Designing a minibinder against a Bacillota 4Fe-4S Mo/W bis-MGD-type domain-containing protein

The target is a 4Fe-4S Mo/W bis-MGD-type domain-containing protein from Bacillota.

Target sequence: MTKENIMKKDIVCIVCPRGCTIQVNYDKNGIISMEGSSCKRGDEYARAEILSPTRMITSSVKIDNAKYTVCPVKTGAPVSKSKIFDVMEEIYKVRIKAPVQQGDVIIKDVCGTGADIIATQTFETES

Starting binder: DEEIYKLYRELMMKFIESGSEEEFFKVMEKFVKKLKAKGMSSEEIIDVFMRMNDFVIYMNEDFSEEIEERIDEAFTLFMKRSMRR

Structure prediction before any mutation:
């Protein structure tokens, strides 16, 4: 009955040189199970990654063929706060061209977070 | 660099205290003039502003969501009016 709400994620542990892959099953109430860890520190690492606080990110990308030079963007879903810097660096690499519609996907699945980067305003072509 | 970021952060904090978009624009115009005087191109200035605005919001202090929105709106309006092609 709640099986559709169960989420799964594979986490590579960086605590030790082994680099264990930990498979975590979780839902909005917390972690249900973890498999693949060979030590307690790996378990703690995986928990921290799953339970990390998240937020929406707003930023901008450069835009050509428009009256203006930047186009505001946001993530389409919250992302882990530990990923904010990585997400921003990917956004800064992007340069787009008008026309752009509000809601257009600018970057799909940014940094493997599961969230897209989308345009928050429409920009017409300036000819 | 670090001196330019520190100046930007100080100016942004003053904007938050005043809440005036007109004052924000005046301060940002002075900042643009300073960067151009150091030999930065308009393209370089745009890149600096995009990065610094994000860093002020996300890397140094937790602002309320309302304050973050005000900063983003003022930044976007400034870029549209003052840093356009």
């Amino acid at each position: 009955m709640t099986k559709e709400n169960i989420m799964k994620k594979d986490i590579v542990c960086i605590v030790c040189p082994r680099g264990c892959t930990i498979q975590v099953n979780y839902d909005k109430n917390g972690i249900i199970s973890m498999e693949g860890s060979s030590c307690k520190r790996g378990d703690e690492y995986a928990r921290a990654e799953i339970l990390s606080p998240t937020r929406m990110i707003t930023s901008s990308v450069k835009i050509d063929n428009a009256k203006y030079t930047v186009c505001p963007v946001k993530t389409g879903a919250p992302v882990s706060k530990s990923k904010i810097f990585d997400v921003m660096e990917e956004i800064y690499k992007v340069r787009i061209k008008a026309p752009v519609q509000q809601g257009d996907v600018i970057i799909k699945d940014v940094c493997g977070t599961g969230a897209d980067i989308i345009a928050t305003q429409t920009f017409e072509t300036e000819s | 660099d670090e001196e330019i970021y520190k100046l930007y952060r100080e100016l942004m904090m003053k904007f938050i205290e005043s809440g005036s978009e007109e004052e924000f624009f005046k301060v940002m115009e002075k900042f643009v003039k300073k960067l151009k005087a150091k030999g930065m191109s308009s393209e370089e200035i745009i890149d600096v502003f995009m990065r610094m605005n994000d860093f002020v919001i996300y890397m140094n202090e937790d602002f309320s969501e309302e304050i973050e929105e005000r900063i983003d709106e003022a930044f976007t309006l400034f870029m549209k009016r003052s840093m356009r092609r």

All structures and binding effects here were computed, so they are predictions rather than experimental results.

The first variant changed E to F at position 43 and Y to L at position 58, and it ranked far lower than the starting binder. Both residues sat on the binder's third helix, where E43 had formed a salt bridge with target R95, and Y58 had hydrogen-bonded to target T58 while lying against R55, I57, I84 and M88. The variant could not be placed reliably on the target. Losing either the charge or the aromatic ring might have been responsible.

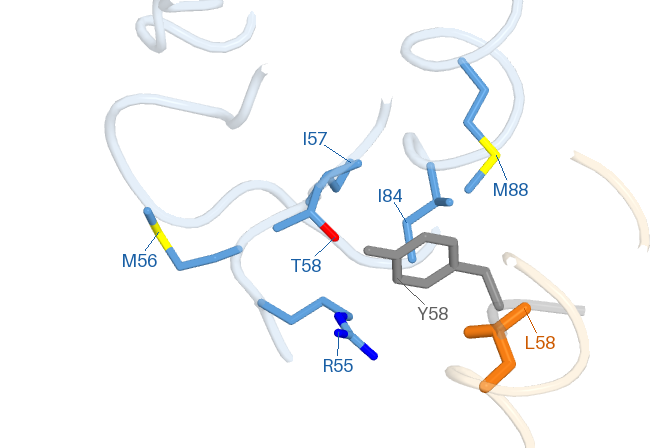
Y to L at position 58, overlaid on the earlier pose near target T58, I84 and M88, with the old side chain gray, the new one orange and target residues blue. Dashes in these pictures mark polar contacts in a single prediction; the discussion ignores those that don't recur across predictions.

Changing R to K at position 51 and F to L at position 75 was strongly disfavored by the calculation. Lysine still rested on target Y92 but lacked arginine's salt bridge to E89. On the fourth helix, F75 had only grazed target S60, and leucine made no lasting contact. Binder M50 also slid from target V61, K62 and V70 onto S60, so the effects seemed to spread beyond the edited sites.

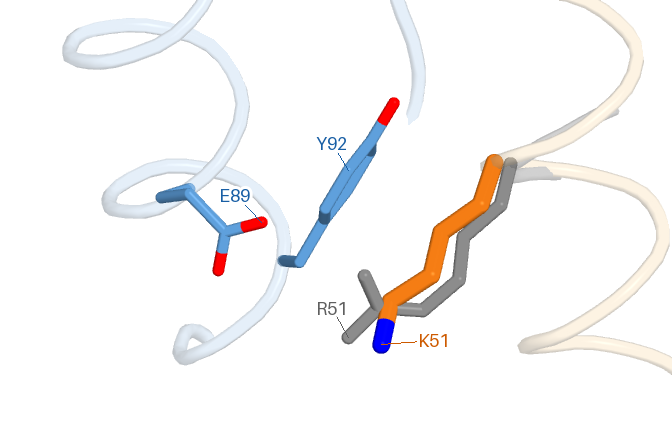
R to K at position 51, with target E89 and Y92.

With M to R at position 50, the ranking hardly moved. Methionine had nestled against target V61, K62 and V70. Arginine kept the V70 contact and hydrogen-bonded to S60, but brought its positive charge close to K62. The gains and costs may have canceled, and the starting binder remained the parent sequence.

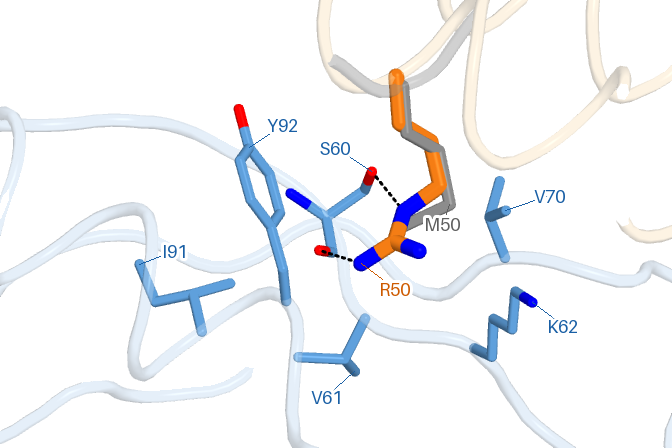
M to R at position 50, with target S60, V61, K62 and V70.

The edit D to N at position 72 was predicted to tighten binding. Both side chains hydrogen-bonded from the fourth helix to target T58, and the only other difference was that binder R84 stopped leaning on target K67. The contacts did not explain the gain, though a neutral amide is generally cheaper to bury than a carboxylate. This variant became the parent sequence.

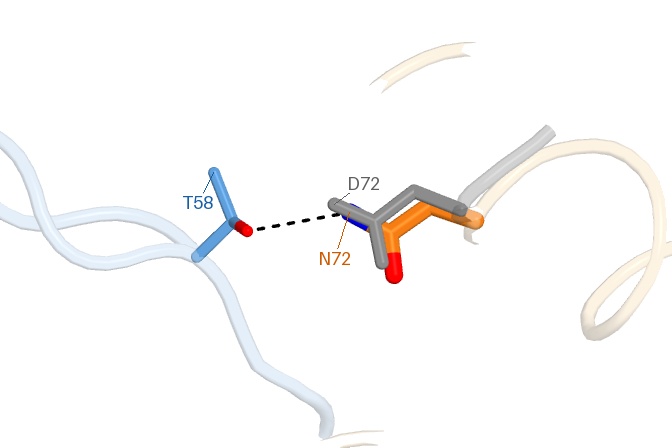
D to N at position 72, beside target T58.

R to N at position 85, the binder's last residue, made no real difference in silico and was not kept. Arginine had paired with target D64 but also sat near the like charge of R95. Asparagine dropped both interactions and hydrogen-bonded to the target backbone at I63, A66 and Y68. The main-chain bond to K67 and the contact with T69 survived, suggesting that the tail could settle on this loop with either side chain.

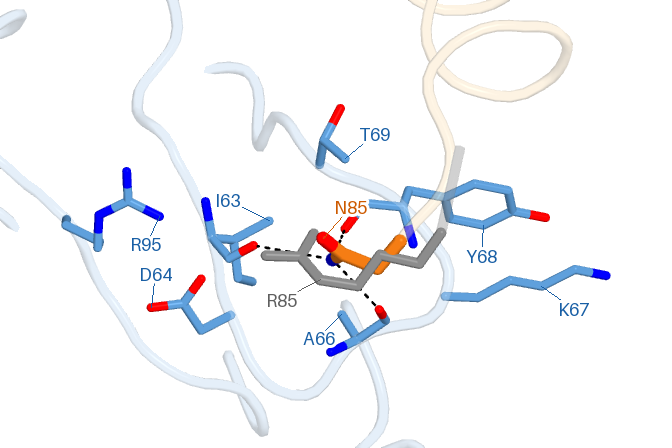
R to N at position 85, with target I63, D64, A66, K67, Y68 and T69.

Next came Y to F at position 58, which outperformed the parent sequence in silico and replaced it. Removing the hydroxyl ended the hydrogen bonds to target T58, and in this model the ring only brushed I84. Binder E69 gained a salt bridge with target K74, while N72 rested against T58 without bonding to it. These contacts gave no clear reason for the gain, although a plain ring might suit the greasy patch around target I57, I84 and M88.

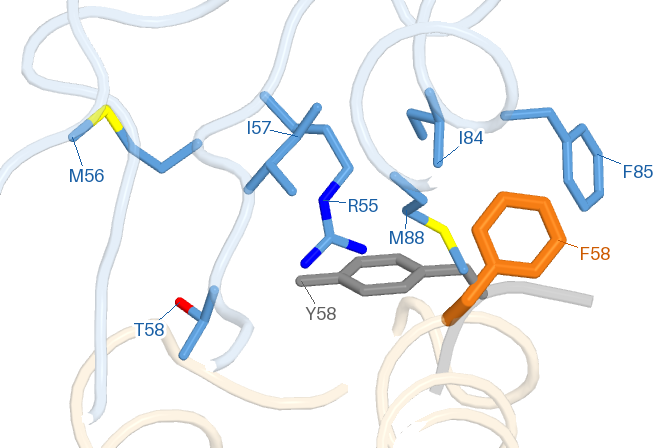
Y to F at position 58, among target R55, I57, T58, I84 and M88.

A variant with E to D at position 73 and K to M at position 80 ranked level with the parent sequence and was set aside. Aspartate made a hydrogen bond to target Q121, which glutamate had scarcely reached. Methionine lay against target K67 and Y68 just as lysine had, suggesting that a long carbon chain could make this contact without a charge.

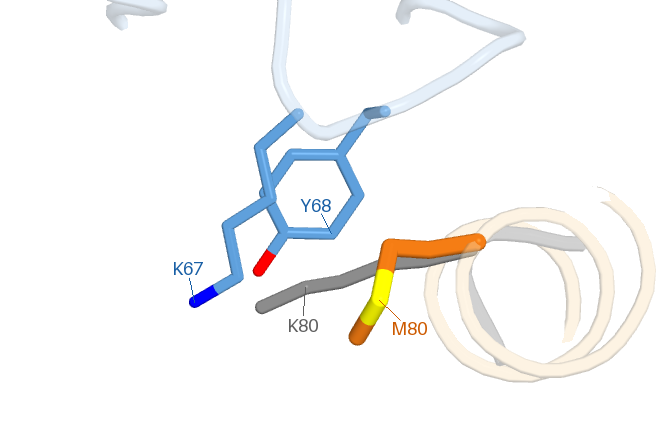
K to M at position 80, with target K67 and Y68.

The calculation favored E to D at position 43 combined with T to I at position 76. The shorter acid kept its salt bridge with target R95 and gave up one with K62. Threonine had touched target Y68 and V70, whereas isoleucine settled on V70 and P72, a nonpolar surface that plausibly suited it. Binder N72 regained its hydrogen bond to target T58, binder I57 met that same threonine, and the bridge from binder E69 disappeared. Neither edit was tested alone, so they shared the credit, and both entered the parent sequence.

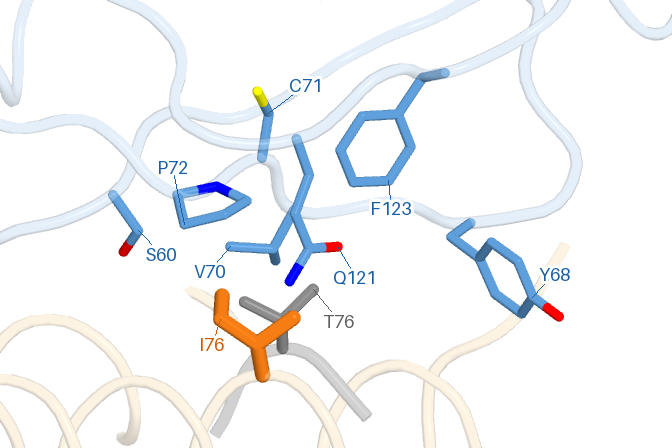
T to I at position 76, with target Y68, V70 and P72.

M to W at position 50 with R to L at position 51 was predicted to bind much more weakly, and no trustworthy pose emerged. Tryptophan may have been too bulky for methionine's place against target V61, K62 and V70. Leucine, meanwhile, could not replace arginine's salt bridge with target E89. The two effects could not be separated.

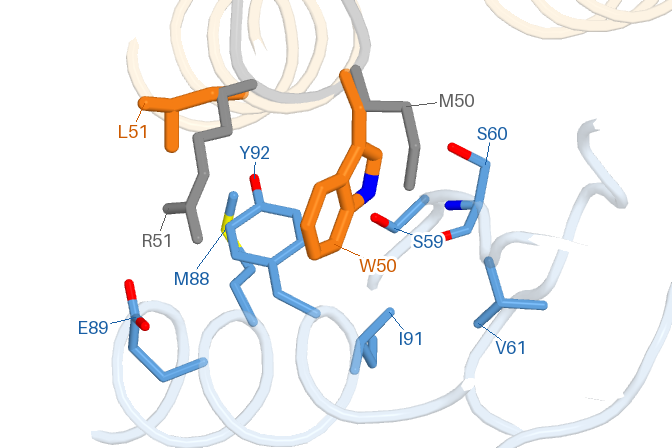
M to W at position 50 and R to L at position 51, overlaid on the earlier pose near target V61, E89 and Y92.

Changing E to L at position 65 and E to Y at position 68 sent the ranking sharply down. On the fourth helix, E65 had rested on target M56 and E68 had formed a salt bridge with target R55. The variant's position on the target was too uncertain to read new contacts from, but losing that charge pair was one possible cause.

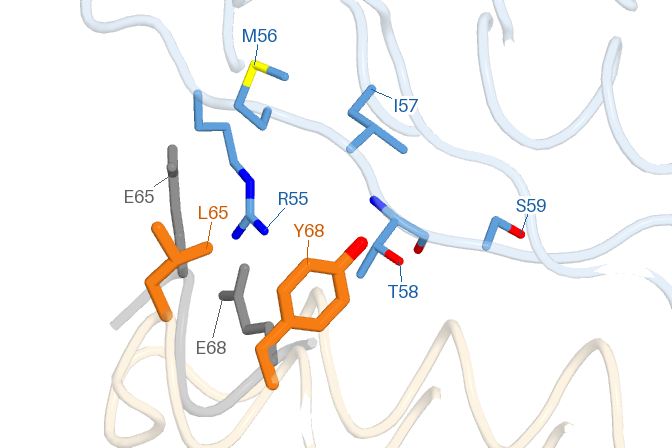
E to L at position 65 and E to Y at position 68, overlaid on the earlier pose near target R55 and M56.

R to K at position 51, this time with D to L at position 54, underperformed badly in silico. Lysine again touched target Y92 without bridging to E89. In the middle of the third helix, D54 had hydrogen-bonded to target S59 and Y92, while leucine could only press against F85 and M88. Binder F58 also lost touch with target R55 and I57. The new hydrophobic contact apparently could not make up for the missing polar ones.

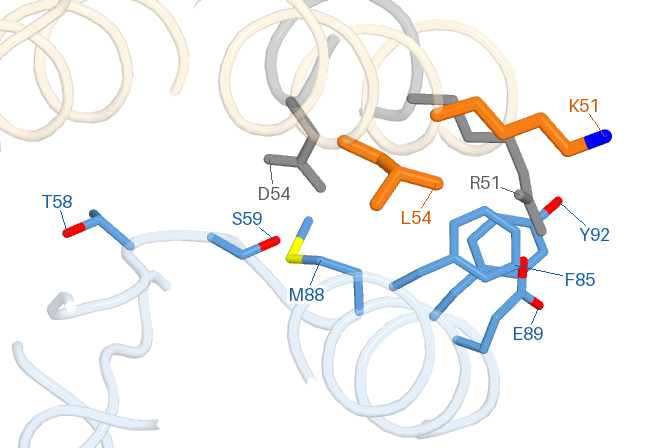
R to K at position 51 and D to L at position 54, with target S59, F85, M88, E89 and Y92.

On its own, F to Q at position 75 ranked far below the parent sequence. Phenylalanine had only skimmed target S60 and V70, so its direct contacts hardly explained such a drop. Glutamine made no stable contact, and binder K80 came away from target Q121 and F123, as did binder I57 from T58. The ring may have helped hold the binder's helices in place, which would also fit the earlier leucine variant.

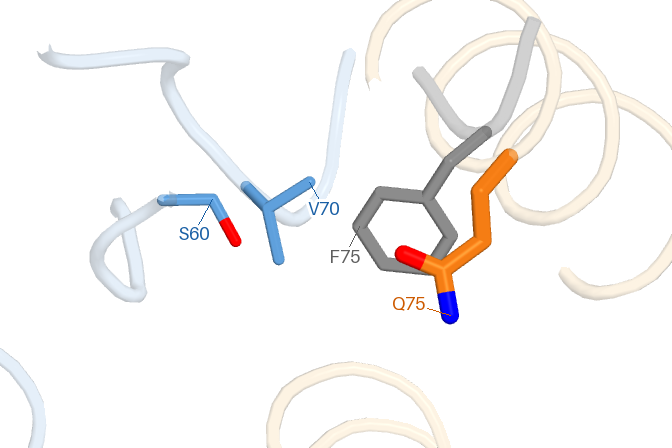
F to Q at position 75, near target S60 and V70.

R to P at position 84 together with R to N at position 85 left predicted binding essentially unchanged and was not carried forward. Proline removed a positive charge near target K67 but gave up arginine's contacts with K67 and Y68, merely grazing T69. Asparagine lost the D64 salt bridge and bonded to the target backbone at A66 and Y68. The tail again appeared adaptable.

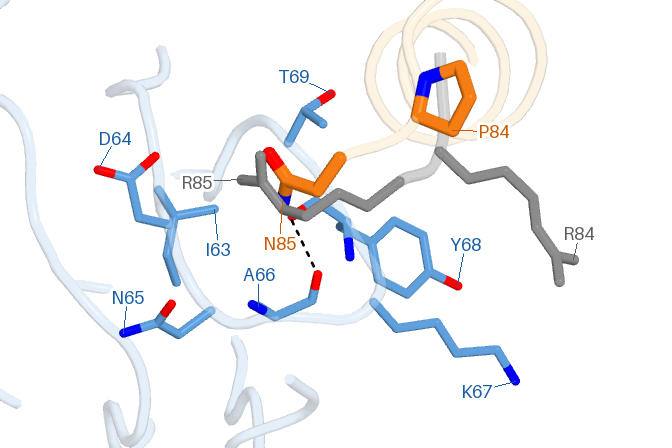
R to P at position 84 and R to N at position 85, with target D64, A66, K67, Y68 and T69.

The calculation was indifferent to E to D at position 69, so the parent sequence stayed. Neither acid held a lasting contact with the target, which suggested that the K74 salt bridge seen earlier was dispensable.

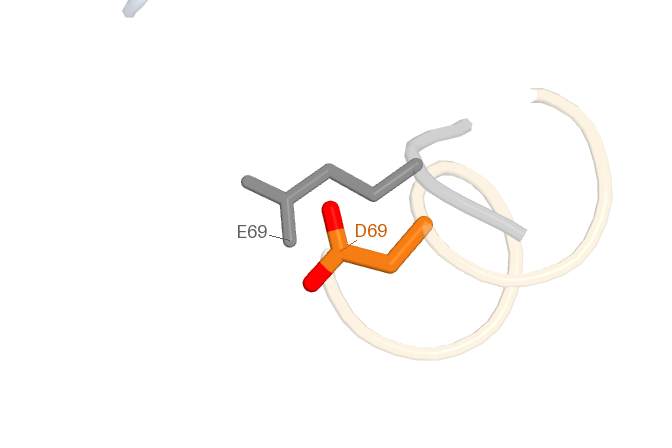
E to D at position 69, with no target residue close enough to draw.

Tested alone, R to P at position 84 ranked alongside the parent sequence and was not adopted. Proline made only glancing contact with target K67 and T69. Relief from charge repulsion may have offset the loss of arginine's packing against K67 and Y68.

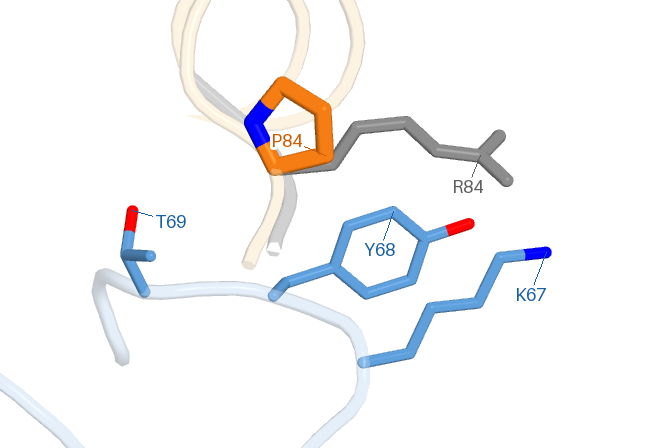
R to P at position 84, with target K67, Y68 and T69.

R to S at position 51 was predicted to bind more weakly. Serine was too short to reach target E89 and only just met Y92, and binder N72 lost its hydrogen bond to target T58. This single edit supported a role for arginine's reach and salt bridge. The drop was smaller than in the paired variants involving position 51, hinting that their other edits had added costs.

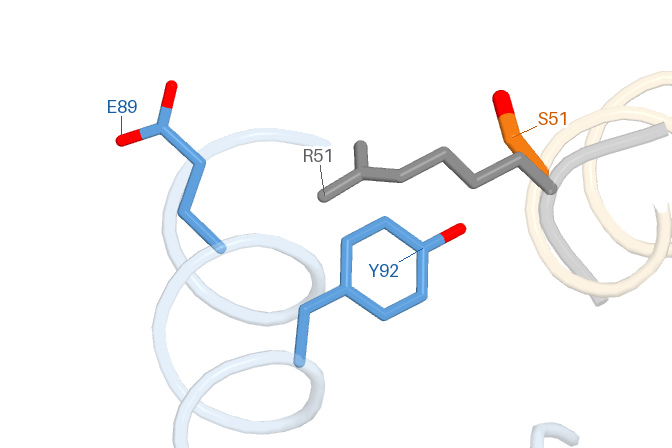
R to S at position 51, with target E89 and Y92.

N to F at position 72 plus I to D at position 76 was heavily disfavored by the calculation. Phenylalanine lay across target T58, S59 and P72 but could not make asparagine's hydrogen bonds to T58 and the S59 backbone. Aspartate bonded to target Q121 and abandoned V70 and P72. Each site had received the opposite kind of chemistry, and either mismatch could have mattered.

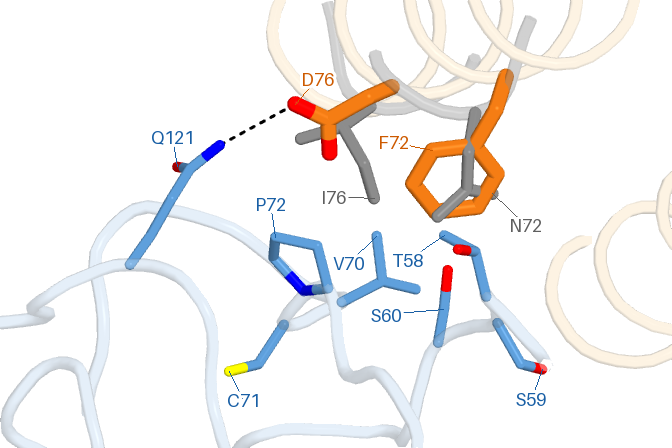
N to F at position 72 and I to D at position 76, with target T58, S59, V70, P72 and Q121.

With I to N at position 46, the binder ranked much lower. Isoleucine, on the third helix, had sat against target K62 and T69. Asparagine traded that packing for a hydrogen bond to T69, and binder I57 lost contact with target T58. Nonpolar bulk seemed to be worth more here than the new bond.

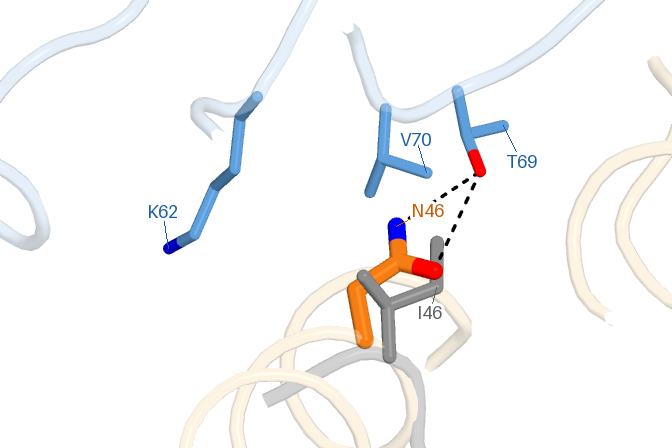
I to N at position 46, with target K62, T69 and V70.

The best design overall carried E to D at position 43, Y to F at position 58, D to N at position 72 and T to I at position 76. It ranked far higher than the starting binder, and its interface was predicted with confidence. In this model, F58 sat against target R55, I57, I84 and M88.

Final binder: DEEIYKLYRELMMKFIESGSEEEFFKVMEKFVKKLKAKGMSSDEIIDVFMRMNDFVIFMNEDFSEEIEERINEAFILFMKRSMRR

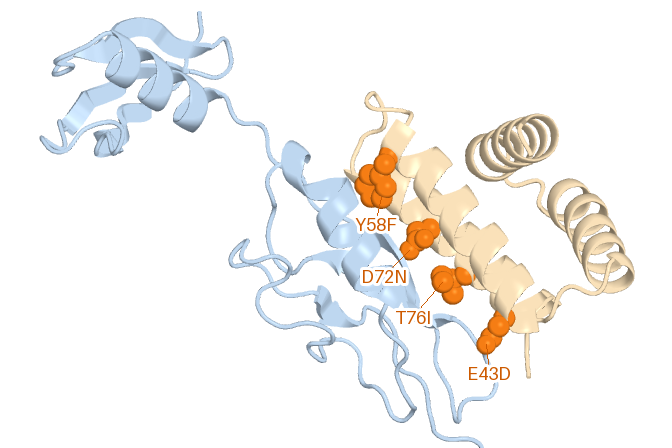
The final complex, with the target pale blue, the binder pale orange and the side chains that differ from the start as orange spheres.

Against this target, the predictions favored nonpolar contacts interspersed with well-placed polar ones along the binder's third and fourth helices. They preferred isoleucine at position 46 against target K62 and T69, and phenylalanine at 58 by I84 and M88. Phenylalanine was also preferred at 75, despite its slight contact. Among polar residues, they favored arginine at 51 for target E89 and Y92, and a neutral amide at 72 for T58 and S59. Isoleucine at 76 on target V70 and P72 and aspartate at 43 facing R95 were favored as a pair. D54, bonded to target S59 and Y92, and E68, paired with R55, looked worth keeping, though each was changed only alongside another edit.

Positions 69, 73, 80, 84 and 85 tolerated the substitutions tried, and position 50 accepted arginine. The predictions argued against polar replacements at 46 and 75 and against shortening the side chain at 51. With less certainty, since these edits came in pairs, they disfavored putting hydrophobic or aromatic residues in place of the polar contacts at 43, 54, 68 and 72, as well as tryptophan at 50, leucine at 58 and an acid at 76.